# A nanobody against a pomegranate histidine-containing phosphotransfer protein

The target, from Punica granatum: MKRSSLLQQAAATKQTLFDEGVLDDQFLQLEDIYGDPKSLEELITWSFGESAKNIGTIEQLLERASIDFIEVGKALHKLKGTSASIGAKNVLMKVNEMTEQCKTNTVDGCKASLQGLKNEQNDLKEKLTIYLQMKRQAQPGGAA

The starting nanobody, numbered sequentially like the target: EVQLVESGGGLVQAGGSLRLSCVASGITDGLDYAAWYRQPPGNERDWVATILYDSTPYADSVKGRFTVSRDNAKNTLYLQMNSLEPEDTATYYCWDFLRRIWGQGTLVTVSS

Modelled complex:
Amino acid sequence: MKRSSLLQQAAATKQTLFDEGVLDDQFLQLEDIYGDPKSLEELITWSFGESAKNIGTIEQLLERASIDFIEVGKALHKLKGTSASIGAKNVLMKVNEMTEQCKTNTVDGCKASLQGLKNEQNDLKEKLTIYLQMKRQAQPGGAA
Amino acid sequence: EVQLVESGGGLVQAGGSLRLSCVASGITDGLDYAAWYRQPPGNERDWVATILYDSTPYADSVKGRFTVSRDNAKNTLYLQMNSLEPEDTATYYCWDFLRRIWGQGTLVTVSS
């Protein structure tokens, strides 16, 4: 497969991510700033690890008999920053929705919101990983 | 008008240390979501370190040598750079993820 066809496939995949709301224009700014794909991939990989850590913290807090909504809010604040930094539009929307549920101390609402957030985070991770693999393969020497 | 101003760059011998500062003006809520980047001469801008509230990831090339910290009372982000190597020569920029603004940069030159 020619490199130009790989570039076209990567561009189409990225457009789908925007059309589906997985990414927003913040991601385009990251690509413009990062000329080195390794640096962008390092940031994205770190963001997935941080999100997994903060989601895990929220899960544990919501399993307690007495829920500390202040600590849930802190973990959501970290998720907000992580998601905003990489342009994760759908995830950020779910973080904002769950943040509102935590302000009202609505246990059932928070638990339902957590499932939606986990689903969007998994969707982001799957789709963005595919795009980054395609982008790497389209680079000179990128199939290594 | 939010602005970021880096300072503390200069010429240093390999093995030396520098402390960079990034002062934010026009904010009242601190630099909770910010990063340090660097641009080596003739090269593209590379990620160095990020601060996300209480989490501070580092690029592998600087881990163990560089430390990010902040003082929100002064609206200042810091980068302590130890055991500097010639490969660390670059213009260092701070970046605010939420406001999407860069500082002007401060040049660090590490000589052999």

Every structure and outcome here is a computed prediction, not a laboratory measurement.

## The CDR2 and CDR3 contacts

With valine in place of Thr56 and lysine in place of Pro57, the nanobody is predicted to bind much more tightly. In CDR2, Val56 grazes the target's Trp46, where threonine made no lasting contact. Lys57 keeps proline's packing on Trp46 and also reaches the target's Glu42, whose charge may suit it. Neither substitution is tested alone, so they share the credit, and this design becomes the current lead.

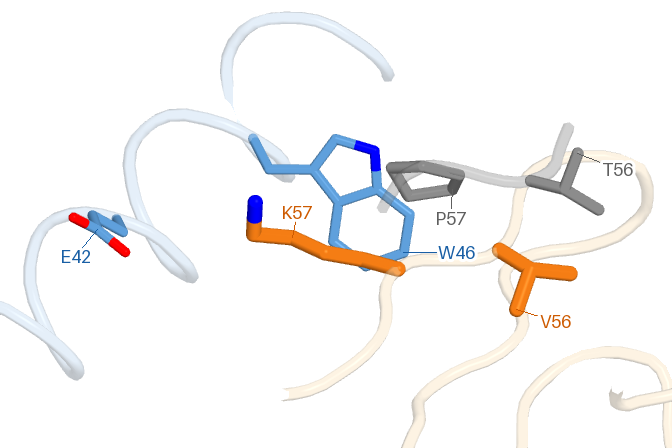
Val56 and Lys57 near Glu42 and Trp46, with old side chains gray, new ones orange and target residues blue. The close-ups each come from a single predicted structure, whose polar contacts are dashed; a bond that most other predictions lack is treated as absent in the text.

Tyrosine in place of Arg100, in CDR3, yields a much looser binder in the prediction. Arginine forms a salt bridge with the target's Asp24, hydrogen-bonds to the backbone of its Ala84 and packs against its Gln26. Uncharged tyrosine keeps only the packing, suggesting that the polar contacts matter.

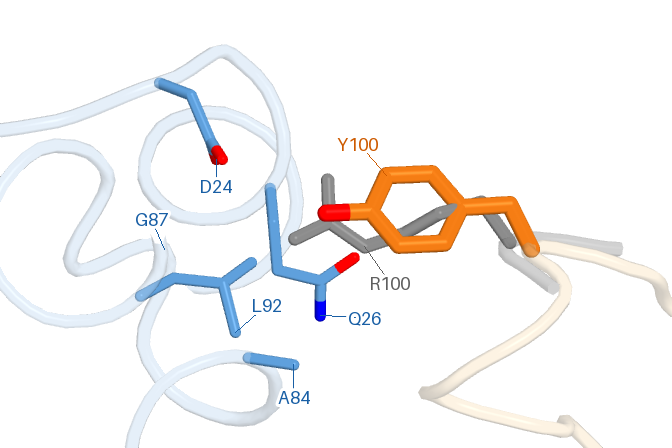
Tyrosine in place of Arg100, with the target's Asp24, Gln26 and Ala84.

When glutamine goes in place of Leu52, predicted binding declines. Both side chains rest on the target's Trp46 and Thr82, and glutamine adds hydrogen bonds to its Ser47 and Thr82. These may not repay the cost of pulling an amide out of water, and several CDR3 contacts also disappear.

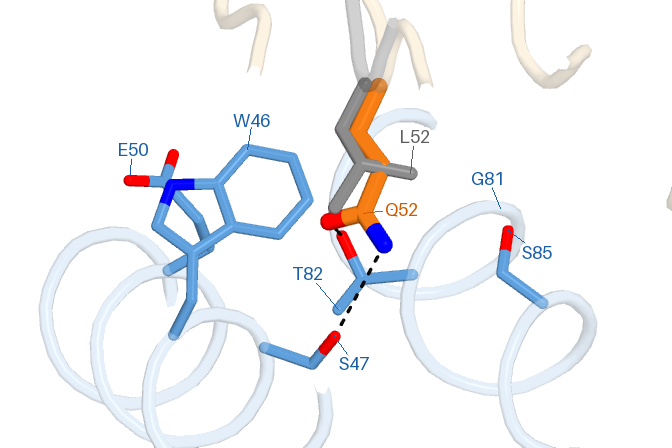
Glutamine in place of Leu52, with the target's Trp46, Ser47 and Thr82.

## CDR1 and the neighboring loops

The computed effect of arginine in place of Tyr33 is strongly detrimental. The CDR1 tyrosine lies against the target's His77, Lys78 and Gly81 and hydrogen-bonds to the His77 backbone. With arginine, no reliable binding arrangement emerges. A flat ring probably suits the surface over glycine better than a flexible, charged chain.

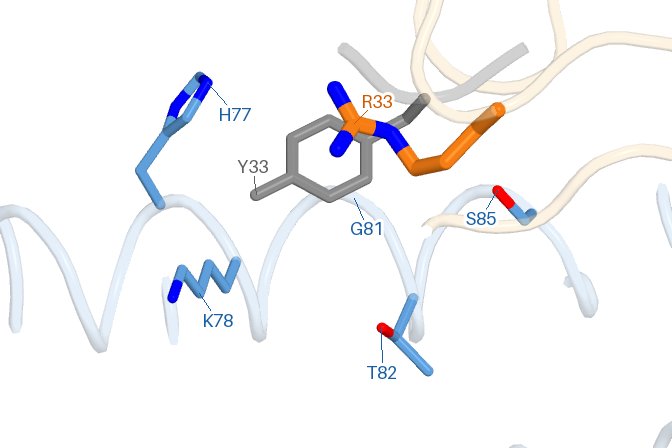
Arginine in place of Tyr33, with the target's His77, Lys78 and Gly81.

With alanine in place of Arg100, the nanobody is expected to bind far more loosely. A methyl group retains none of arginine's contacts with the target's Asp24, Gln26 and Ala84. Since both a large and a small neutral residue fare badly, arginine's charge and reach look important.

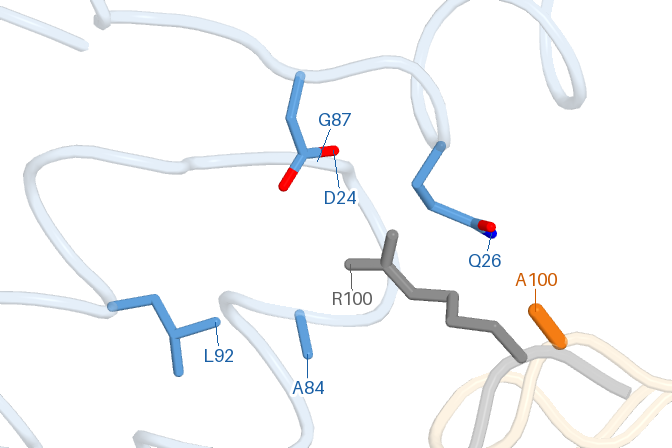
Alanine in place of Arg100, with the target's Asp24, Gln26 and Ala84.

Valine in place of Leu52, together with tryptophan in place of Leu98, yields a much weaker predicted binder. Valine keeps the target's Trp46 but trades its Thr82 for Leu43. In CDR3, Leu98 touched only the target's Lys80, while tryptophan also covers its His77, Gly81 and Ala84. Meanwhile, the binder's Trp95 and Phe97 lose contact with the target's Gln26. Either substitution could be responsible.

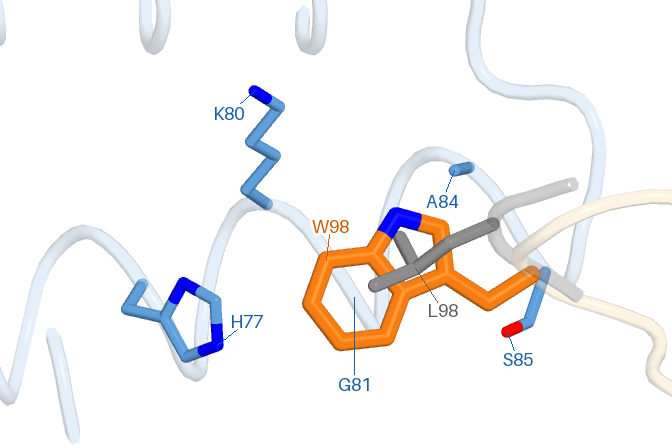
Tryptophan in place of Leu98, with the target's His77, Lys80, Gly81 and Ala84.

When tryptophan is introduced in place of Asp54, modelled binding falls sharply. The CDR2 aspartate sits near the target's like-charged Glu50. Tryptophan removes that repulsion, hydrogen-bonds to Glu50 and packs on the target's Trp46 and Lys78. However, the binder's Thr50 leaves Trp46 and its Leu52 leaves the target's Thr82, so the bulky ring may displace its neighbors.

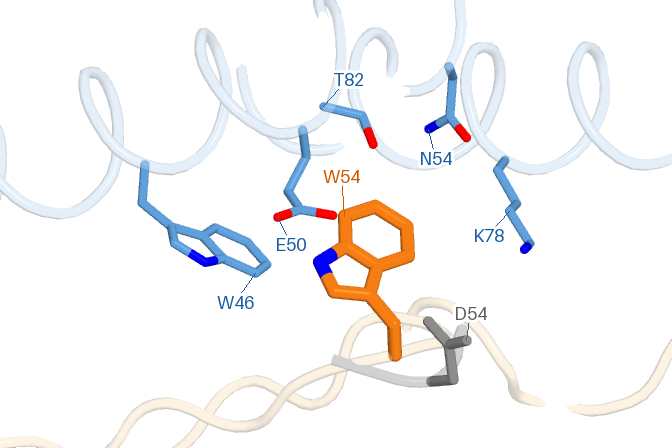
Tryptophan in place of Asp54, with the target's Trp46, Glu50 and Lys78.

The predicted effect of lysine in place of Tyr33 and tryptophan in place of Phe97 is very unfavorable. No dependable complex is modelled. The design gives up tyrosine's ring and enlarges a CDR3 side chain that packed on the target's Gln26 and Ser85. It echoes the result for arginine at 33, but the two substitutions cannot be separated.

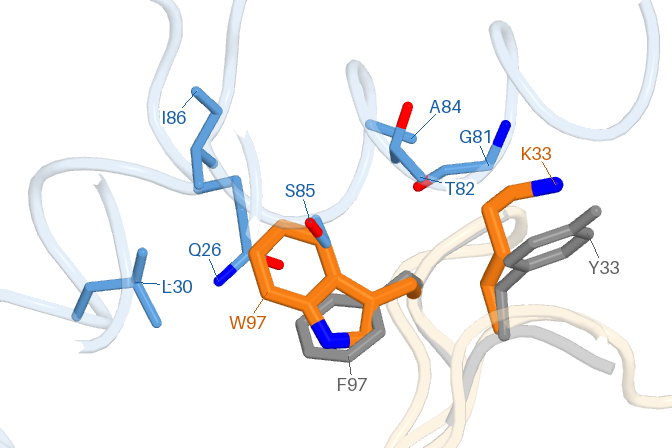
Lys33 and Trp97, laid onto the current lead's pose, with the target's Gln26, Gly81 and Ser85.

## Around the target's Lys78 and Thr82

With isoleucine in place of Leu52, the nanobody is predicted to bind much more loosely. Isoleucine still meets the target's Trp46 and Thr82 and adds its Gly81, but the binder's Tyr33 slips off the target's Lys78 and Trp95 loses its hydrogen bond to the target's Gln26. Branching closer to the backbone may disturb the fit, so hydrophobicity alone seems insufficient.

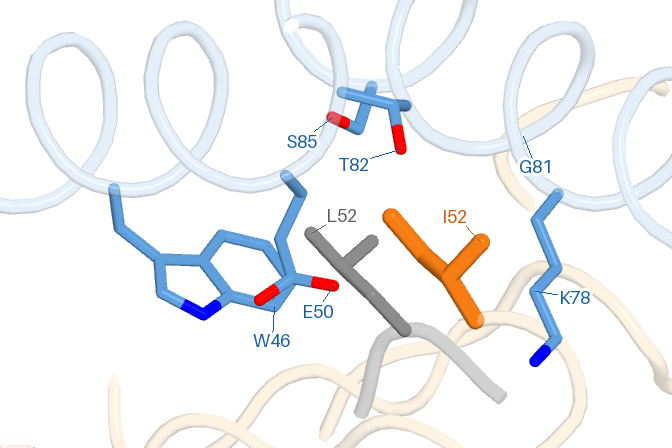
Isoleucine in place of Leu52, with the target's Trp46, Gly81 and Thr82.

Phenylalanine in place of Tyr53 yields a looser binder in the model. Both CDR2 rings pack against the target's Lys78, and only a hydroxyl is removed. The contacts do not explain the decline.

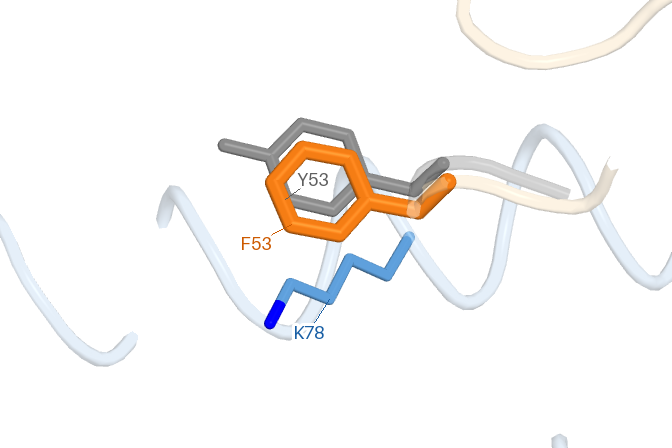
Phenylalanine in place of Tyr53, with the target's Lys78.

When lysine goes in place of Tyr53 and arginine in place of Leu98, predicted binding drops steeply. The original residues lie against the target's Lys78 and Lys80, respectively, and this design has no convincing docked position. Repulsion between positive charges is plausible at either site.

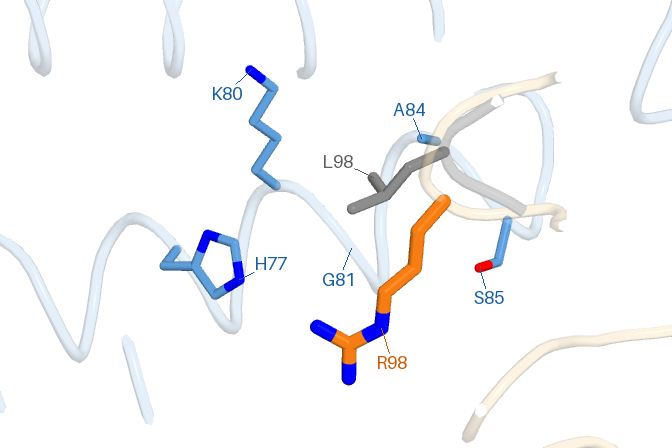
Arginine in place of Leu98, with the target's His77, Lys80 and Gly81.

The computed effect of glutamate in place of Tyr33 and tyrosine in place of Leu52 is severely detrimental. The model finds no trustworthy arrangement. Glutamate removes the ring over the target's Gly81, while tyrosine may crowd the space by its Trp46 and Thr82. Their separate contributions are unknown.

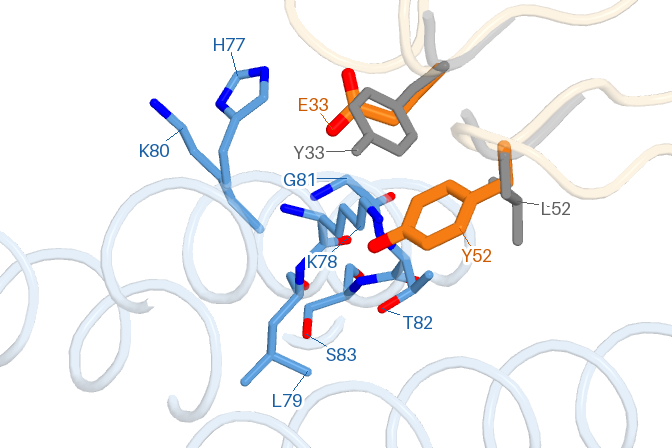
Glu33 and Tyr52, laid onto the current lead's pose, with the target's His77, Lys78, Gly81 and Thr82.

With leucine in place of Asp29 and serine in place of Leu52, the nanobody is expected to bind far more weakly. Again the placement is uncertain. Asp29, in CDR1, only brushes the target's His77, so losing leucine's packing on the target's Trp46 and Thr82 is the likelier cause, though this is not isolated.

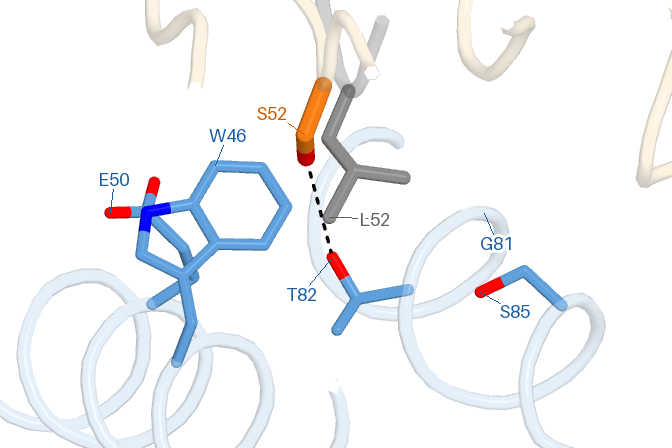
Serine in place of Leu52, with the target's Trp46 and Thr82.

## The edges of the interface

Glutamine in place of Arg99 yields a tighter predicted binder. Neither side chain at this CDR3 position makes a persistent target contact, and the binder's Trp102 loses its packing on the target's Gln29. The contacts leave the gain unexplained. This design becomes the current lead.

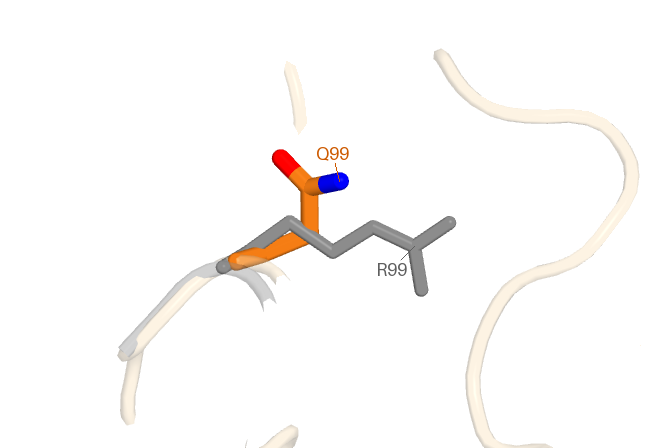
Glutamine in place of Arg99, with no target residue close enough to draw.

When tryptophan is introduced in place of Tyr53, predicted binding holds about steady. The larger ring rests on the target's Lys78 as tyrosine does and gains no other partner. The current lead keeps its tyrosine.

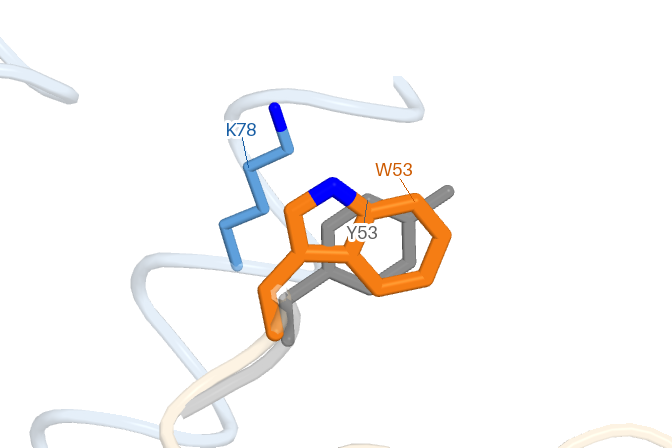
Tryptophan in place of Tyr53, with the target's Lys78.

The modelled effect of glycine in place of Tyr53 is favorable. Packing on the target's Lys78 disappears at this position, and the binder's Lys57 leaves the target's Glu42. In exchange, Leu52 reaches the target's Ser47, Trp95 packs on its Gln26, and Asp54 no longer sits near its Glu50. Glycine may let CDR2 settle in a way that none of the rings allows. This substitution is kept.

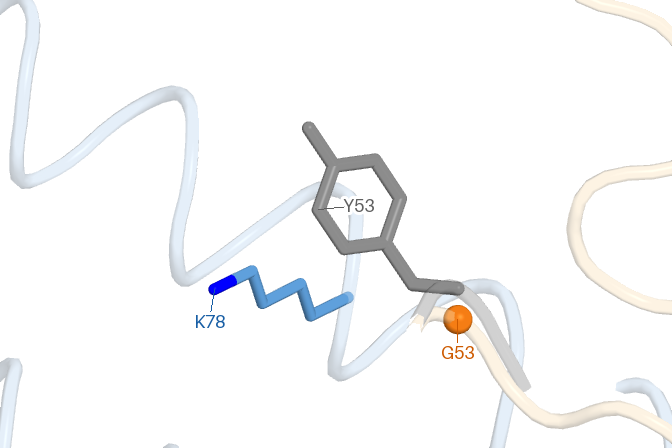
Glycine in place of Tyr53, with the target's Lys78.

## The whole interface

The best design carries Gly53, Val56, Lys57 and Gln99. It is predicted to bind far better than the starting nanobody, with a confidently modelled interface.

Its sequence: EVQLVESGGGLVQAGGSLRLSCVASGITDGLDYAAWYRQPPGNERDWVATILGDSVKYADSVKGRFTVSRDNAKNTLYLQMNSLEPEDTATYYCWDFLQRIWGQGTLVTVSS

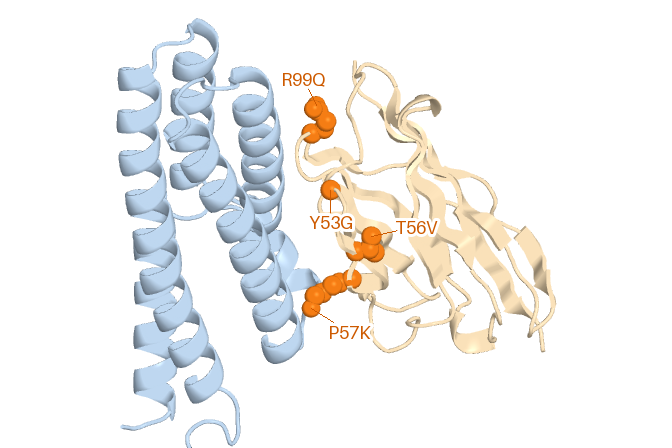
The final complex, with the target pale blue, the binder pale orange and side chains that differ from the start as orange spheres.

The predictions favor tyrosine at binder position 33, over the target's Lys78 and Gly81, and leucine at 52, against its Trp46, Ser47 and Thr82. They favor arginine at 100, pairing with the target's Asp24 and bonding to its Ala84 backbone. Around these, the binder's Thr50, Ser55 and Lys57 meet the target's Trp46, while Trp95 and Phe97 meet its Gln26 and Leu98 its Lys80. The framework's Trp47 holds the target's Tyr34, and Tyr37 and Trp102 cover its Ile33. Glycine is preferred at binder position 53 and glutamine at 99, though neither makes a steady contact.

The predictions argue against charge at 33, replacing Leu52 or Arg100, tryptophan at 54 and, more tentatively, positive side chains facing the target's Lys78 and Lys80. Extra contacts at one position are a poor guide when they cost contacts elsewhere.